# Mutations in an antibody Fv modelled against a bacterial DUF1059 protein

The starting design was an antibody Fv modelled on a bacterial DUF1059 domain-containing protein. Its CDR-H2 and CDR-H3 lay mainly against target loops, while the light chain covered a neighbouring helix.

Target: MTRKYIDCREYPSEMNCSVALSADSDEELLEAAVQHATTVHKHSDSPELRSQLKSLFHNGTPPAEAPRRG

Starting design: VH: QVQLVQSGAEVKKPGSSVKVSCKASGGSLSNYYISWVRQAPGQGLEWMGGIISSYGFTNYAQKFQGRVTITADESTSTAYMELSSLRSEDTAVYYCARSRLGKGGSMPLVSPEFDIWGQGTTVTVSS VL: QSALTQPASVSASPGQSITISCTGTSSDVGSEFLYSWYQQHPGKAPKLLIFDNSKRPSGVSHRFSGSKSGNTASLTISGLQAEDEADYYCSSWGSGGTFVFGTGTKVTVL

Predicted starting complex, target first:
């Protein structure tokens, strides 16, 4: 098991979302990310959403400072 | 009908830079992800990076990080890819391609579904 | 990071069916990734054949079908015709929100 995270600060949104989520398993992290995306970002749970979220996983823990965006 | 029309072929020396343009004719770049993909002679397709101009968002393949810059000008519906410090192995055909942004929600969804491609721009790097 | 491995070449006679595999490396969440397929004739830009594992864009022949099982996507070309002789690439997500193309498969019609 490798701890992973996803960080809303890395990806553009119409709201400046600052949430980051971490978990010790991909299943836990993906389900948490889906709940966040559907309730906060108003997405429907879909294969497209899930593939995008999983692609954004990183090993380790999110940095304290916001990642740079273009 | 939207077309992606790219700039013409270029011959470059090692160490120089090239900037390839990709104009959306009959449409705009708004609400699309514009990607750059290259293909060396006899080789496969290699994704380089892309841009969502309306969000100011770019991402790059790690291999090209630091050498590639992708930009867009929404007023002219044109995306650009600039590759610096050219080497002979950068000889390739460079394509732009678009993917629609996913609907719904407050963030864009991007997928590997490039539905329209430019005609390609041949860049030859030789001394 | 993630590599998409395809057979280098496949050949068959007109009228036969072929299947091209595309194998990724992610298995932890039952492979949530979606795959696309492209056809490329010599000297031409790639053309999208399949997206979201199995969907066809308007104008693509029903002879092309896609499927996915676990970490393997498949493109099937039924009723093989001479014009199907081309290179075929799968594509999906790479690491860190990036994209990757498969290694490519040359289809030869005998």

Antibody residues carry H: (heavy) or L: (light) and are numbered sequentially along each chain; target residues have no prefix. CDR-H3 reached from the Tyr11–Glu14 loop past His41 and His43 to Gln52, and the light chain followed the helix from Pro47 to Ser55.

All structures and binding effects were computed, not measured, and reflect how a structure predictor rated each interface. Each candidate was made from, and compared with, the best design so far, called the working design.

## H:P108F + L:G96L

H:Pro108 (CDR-H3) packed against Tyr11 and Pro12, and L:Gly96 (CDR-L3) made a backbone hydrogen bond with Ser55. Replacing both gave a predicted loss, with no reliable pose. Proline's rigidity and glycine's flexibility may each have helped shape their loops.

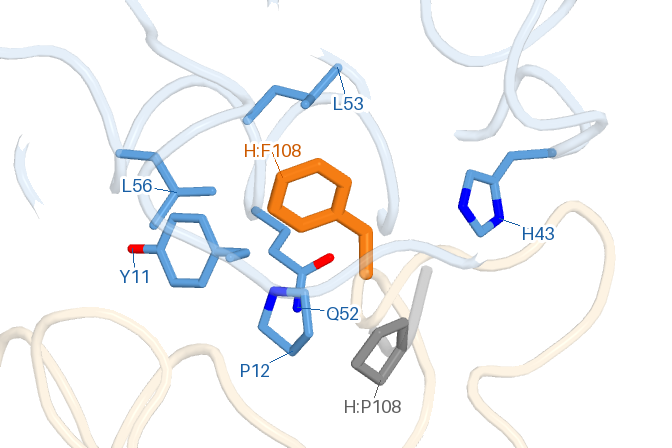
H:P108F near Tyr11 and Pro12, with the old side chain gray, the new one orange and target residues blue. Throughout, dashed lines are the polar contacts of just the one model drawn; the text counts only contacts that most of the models share.

## L:D52N + L:W93Y

L:Asp52 (CDR-L2) sat near the like-charged Glu48. L:Trp93 (CDR-L3) covered Ser51, Gln52 and Ser55, hydrogen-bonding to Ser51. This candidate was expected to enhance affinity and became the working design.

L:Asn52 now hydrogen-bonded to Glu48, while L:Tyr93 kept the aromatic packing and bonded to Gln52 instead. Exchanging charge repulsion for a hydrogen bond plausibly helped, although neither mutation was tested alone.

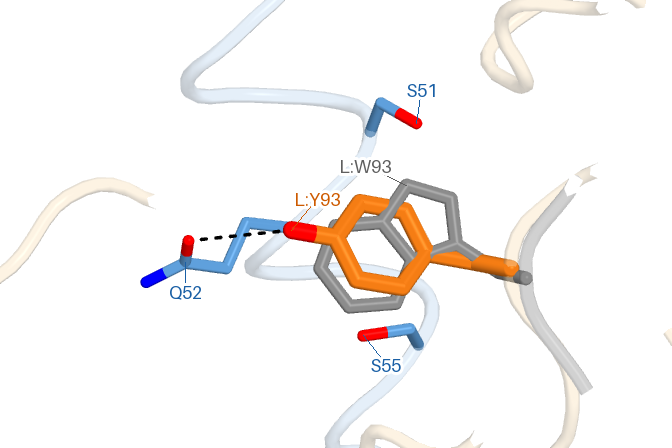
L:W93Y beside Ser51, Gln52 and Ser55.

## L:V29F + L:G94D

L:Val29 (CDR-L1) rested against Lys54, and L:Gly94 (CDR-L3) grazed Ser55. A large predicted loss followed, and the pair was dropped. The model could not place the Fv confidently, perhaps because larger side chains crowded the loops facing the helix.

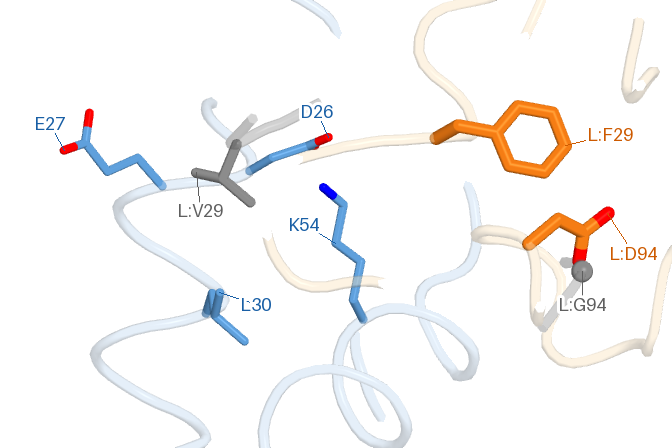
L:V29F + L:G94D overlaid on the earlier pose, near Leu30 and Lys54.

## H:L109I + L:G97S

H:Leu109 (CDR-H3) packed against Glu48, Leu49 and Gln52, while L:Gly97 (CDR-L3) bonded backbone to backbone with Ser55. The result was a predicted gain, and both mutations were carried forward.

H:Ile109 exchanged Gln52 for His43, and L:Ser97 hydrogen-bonded to Ser55. Elsewhere, H:Tyr55 gained contacts with Ser13 and Glu14, while H:Ser106 lost packing on Glu14 and Met15. Isoleucine's earlier branch point may have fitted better between loop and helix, and serine supplied a small polar partner.

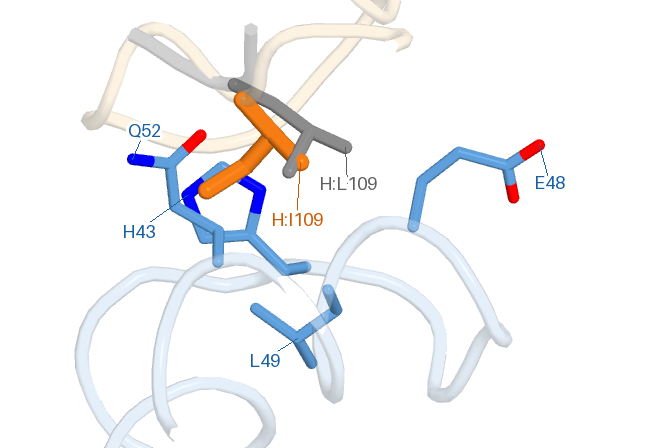
H:L109I among His43, Glu48, Leu49 and Gln52.

## H:I52E + H:T58A

In CDR-H2, H:Ile52 brushed Tyr11 and H:Thr58 hydrogen-bonded to the backbone of Gly70. The mutations were expected to reduce affinity sharply and were discarded. No dependable pose emerged; a charge in a hydrophobic position or the missing hydroxyl could have been responsible.

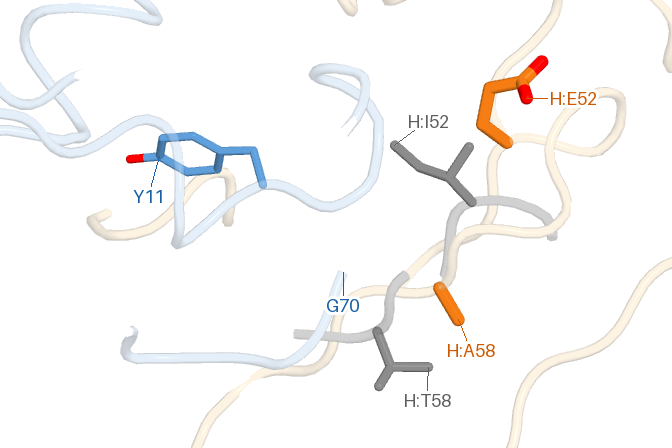
H:I52E + H:T58A with Tyr11 and Gly70.

## H:N59L + H:S106R + L:N52W

H:Asn59 (CDR-H2) had no consistent target contact. H:Ser106 (CDR-H3) hydrogen-bonded with Glu14, His41 and His43, largely through its backbone, and L:Asn52 bonded to Glu48. The predicted loss was large, so the working design stood. With the pose uncertain, one could only infer that arginine and tryptophan were too bulky for these close polar contacts.

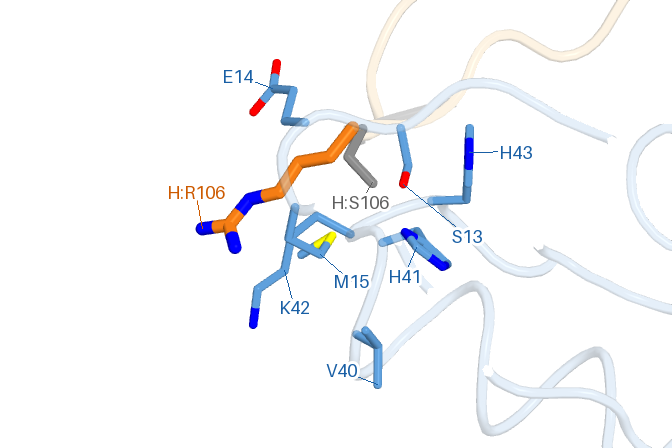
H:S106R beside Glu14, His41 and His43.

## H:M107Y + L:D28W + L:E32Y

H:Met107 (CDR-H3) lay among Tyr11, Ser13, His41 and His43. In CDR-L1, L:Asp28 sat near Asp26 and made a backbone hydrogen bond to Lys54, while L:Glu32 packed against Leu30 and formed a salt bridge with Lys54.

These aromatic substitutions brought a large predicted loss and were not kept. No credible pose remained, possibly reflecting the added bulk and the removal of the salt bridge.

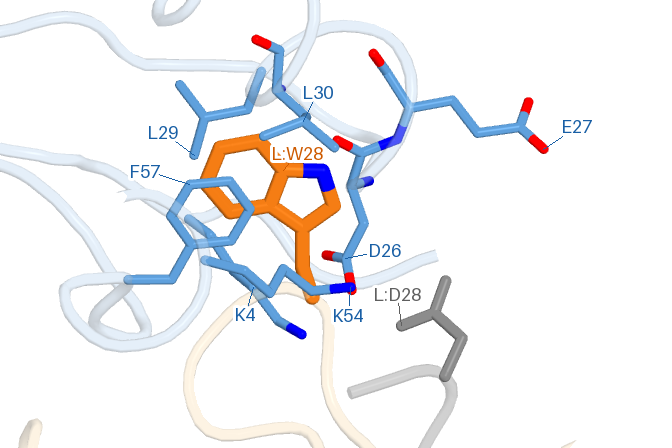
L:D28W overlaid on the earlier pose, near Asp26 and Lys54.

## H:G105Y + L:Y93S

H:Gly105 (CDR-H3) skimmed His41, Lys42 and His43, and L:Tyr93 covered Ser51, Gln52 and Ser55. Affinity was expected to fall steeply, and the candidate was set aside. Its placement was unreliable. Serine could not supply an aromatic face for the helix, and tyrosine may have restricted CDR-H3.

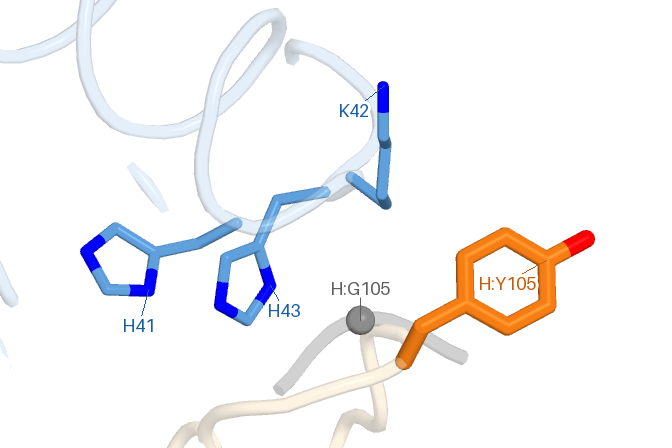
H:G105Y next to His41, Lys42 and His43.

## H:Y33E + L:D28Q + L:Y93W

H:Tyr33 (CDR-H1) made no lasting target contact. L:Asp28 bonded to Lys54 but lay near Asp26, and L:Tyr93 bonded to Gln52 while packing on the helix. A predicted gain made this the new working design.

The restored L:Trp93 regained its hydrogen bond to Ser51, and H:Ser106 again packed against Glu14 and Met15. Neither H:Glu33 nor L:Gln28 touched the target consistently, although glutamine may have relieved repulsion from Asp26. Because both Tyr and Trp at L:93 had appeared in predicted gains, neither could be called superior.

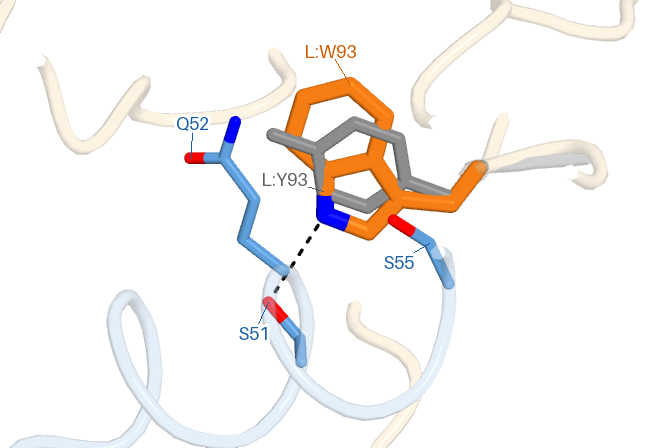
L:Y93W against Ser51, Gln52 and Ser55.

## H:P108L + L:S27H + L:Q28K

H:Pro108 packed against Tyr11 and Pro12, with a backbone hydrogen bond to Tyr11. In CDR-L1, L:Ser27 only grazed Lys54, and L:Gln28 had no steady partner. This combination was rejected after a large predicted loss. As with H:P108F, no trustworthy pose was found, consistent with proline holding CDR-H3 in shape.

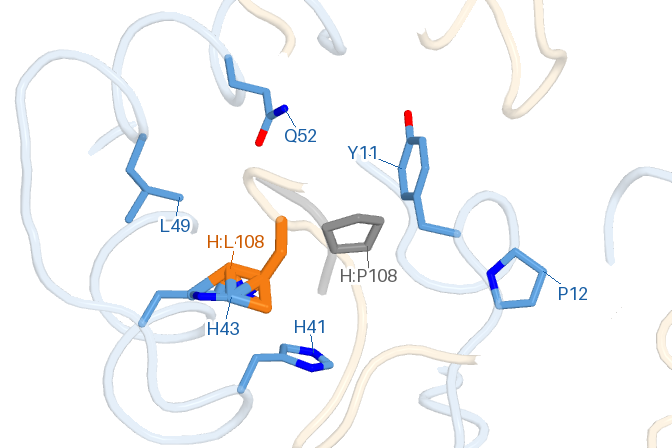
H:P108L near Tyr11, Pro12 and Gln52.

## H:V110A + L:F33L + L:G94S

H:Val110 (CDR-H3) packed against Gln52 and bonded to it through the backbone. L:Phe33 (CDR-L1) covered Lys54 and Ser55, and L:Gly94 brushed Ser55. The candidate was expected to reduce affinity greatly and went no further. The pose was unresolved; smaller hydrophobic residues may have left gaps along the helix, or L:94 may have needed glycine.

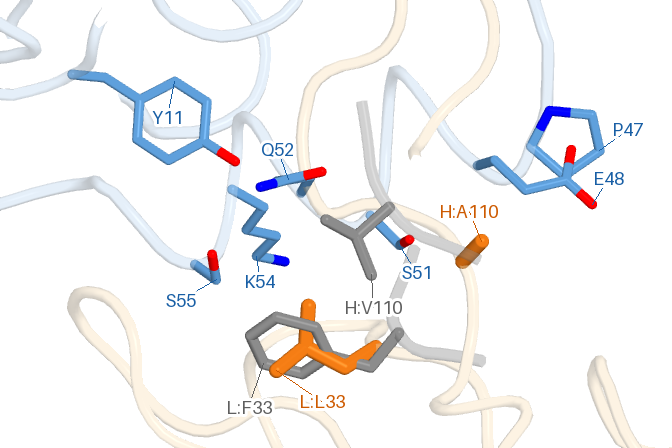
L:F33L and H:V110A overlaid on the earlier pose, with Gln52, Lys54 and Ser55.

## H:F57Y + L:E32T + L:N52F

H:Phe57 (CDR-H2) rested on Tyr11 and Pro12. L:Glu32 packed against Leu30 and Arg50 and paired with Lys54, while L:Asn52 bonded to Glu48. Another large predicted loss left the working design unchanged. The Fv had no convincing placement, perhaps because threonine could not form the salt bridge, nor phenylalanine the hydrogen bond.

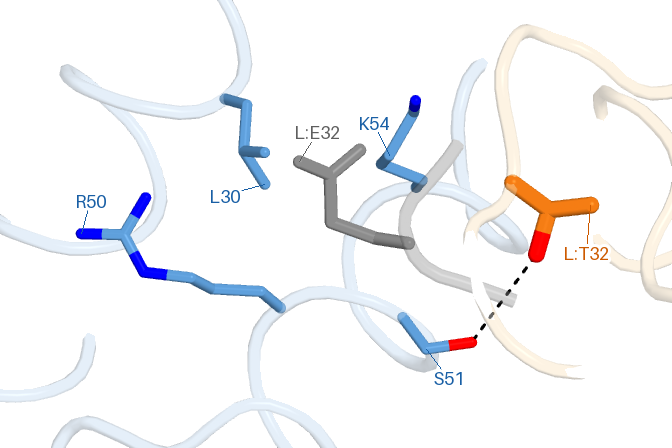
L:E32T near Leu30, Arg50 and Lys54.

## H:G105S + H:M107S

H:Gly105 lightly touched Glu14 and His41–His43, while H:Met107 packed against Ser13, His41 and His43. The serines were expected to reduce affinity markedly and were not adopted.

The pose shifted. H:Ser107 still touched Ser13 and hydrogen-bonded to His43 but no longer packed against the histidines, and H:Ser106 lost its hydrogen bonding to His41. Serine was probably too short to fill methionine's space, although losing glycine may also have altered the loop.

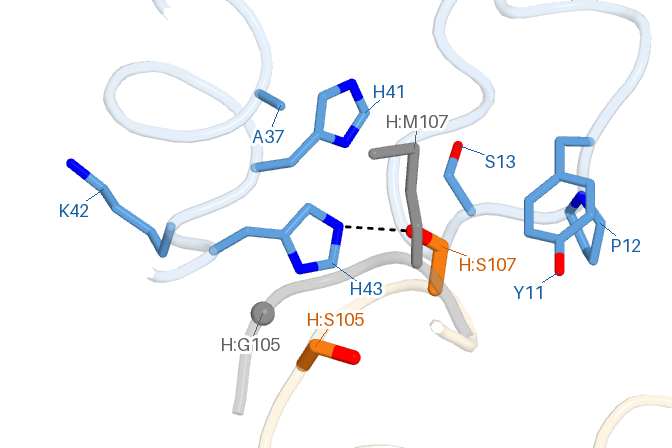
H:G105S + H:M107S near Ser13, His41 and His43.

## H:M107F + L:F33D

H:Met107 occupied the space between Ser13 and the histidines, and L:Phe33 lay on Lys54 and Ser55. Together the mutations produced a predicted loss, and the working design was retained.

H:Phe107 kept methionine's contacts and also reached Ala37, whereas L:Asp33 made only glancing contact with Lys54. H:Ser106 and H:Val110 also lost packing. The missing aromatic ring at L:33 seemed the likelier cause, apparently uncompensated by a negative charge near lysine.

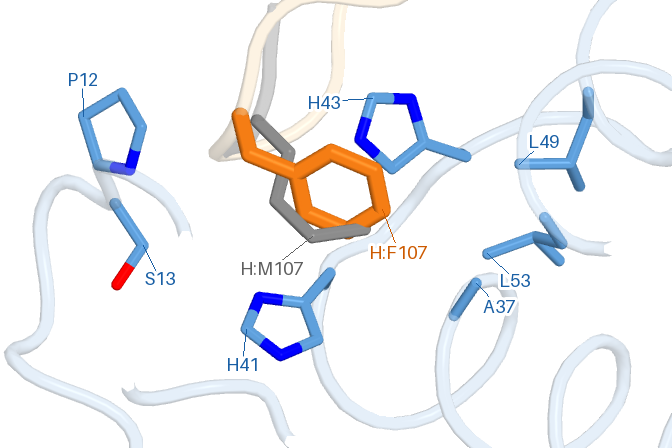
H:M107F among Ser13, Ala37, His41 and His43.

## H:I109L + L:E32D

H:Ile109 packed against His43, Glu48 and Leu49, and L:Glu32 formed the Lys54 salt bridge. Though chemically conservative, the pair gave a large predicted loss, lacked a reliable pose and was abandoned. Leucine had supported a pose in earlier designs, so suspicion fell on aspartate, which may have been too short to reach Lys54.

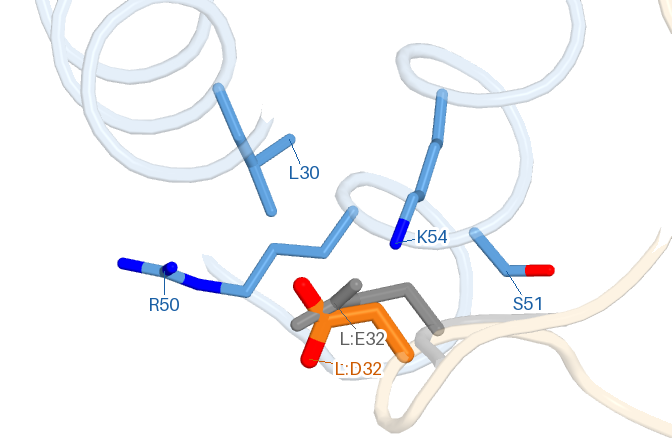
L:E32D beside Leu30, Arg50 and Lys54.

## H:S106Q + H:M107Q + L:S97W

H:Ser106 bonded with Glu14 and His41, H:Met107 packed against Ser13 and the histidines, and L:Ser97 bonded to Gln52 and Ser55. Affinity was expected to drop substantially, and the working design stayed in place.

The Fv moved, leaving the glutamines without steady contacts and H:Pro108 detached from Tyr11. L:Trp97 packed against Tyr11 and Leu56 instead. The substitutions seemingly disrupted the close fit of both CDR3 loops.

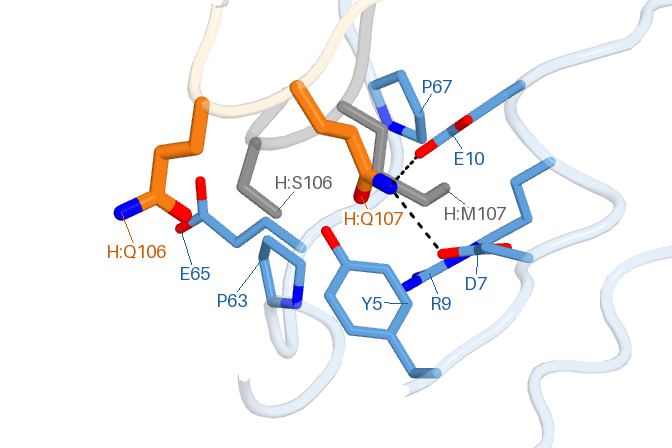
H:S106Q + H:M107Q with the old binder overlaid on the new pose, near Tyr5, Asp7, Arg9 and Glu10.

## The final design

The best design overall carried H:Y33E + H:L109I + L:D28Q + L:D52N + L:G97S, with L:Trp93 restored. It showed a large predicted gain over the start and a confidently modelled interface.

Final design: VH: QVQLVQSGAEVKKPGSSVKVSCKASGGSLSNYEISWVRQAPGQGLEWMGGIISSYGFTNYAQKFQGRVTITADESTSTAYMELSSLRSEDTAVYYCARSRLGKGGSMPIVSPEFDIWGQGTTVTVSS VL: QSALTQPASVSASPGQSITISCTGTSSQVGSEFLYSWYQQHPGKAPKLLIFNNSKRPSGVSHRFSGSKSGNTASLTISGLQAEDEADYYCSSWGSGSTFVFGTGTKVTVL

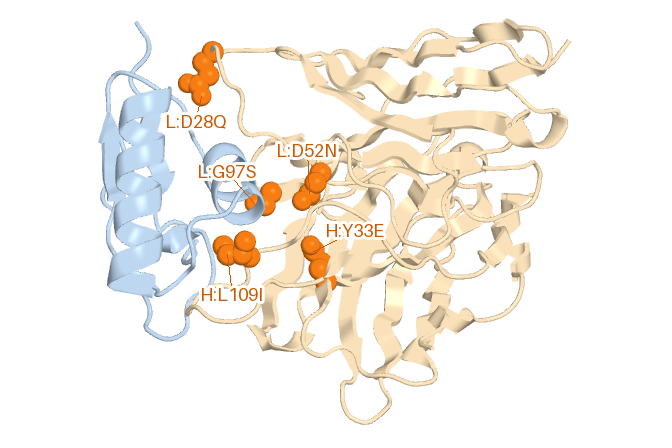
The final complex, with the target pale blue, the binder pale orange and side chains differing from the start as orange spheres.

## What the predictions favored

Because mutations were always combined, these preferences were inferred. Against the target's loops, the predictions favored a precisely shaped CDR-H3: glycine at H:105, a small serine at H:106 for Glu14 and His41, a sizeable nonpolar residue such as methionine at H:107, and proline at H:108 against Tyr11 and Pro12. H:Ile109 and H:Val110 extended this surface to Leu49 and Gln52.

Along the helix, they favored aromatic residues at L:33 and L:93, a full-length glutamate at L:32 for Lys54, a neutral amide at L:52 for Glu48, and small residues at L:94, L:96 and L:97 near Ser55.

The changes to avoid were placing acidic residues beside Glu48 or Asp26, adding bulk at close backbone contacts, removing the CDR-H3 proline, and shortening side chains that packed against the target or paired with its charges.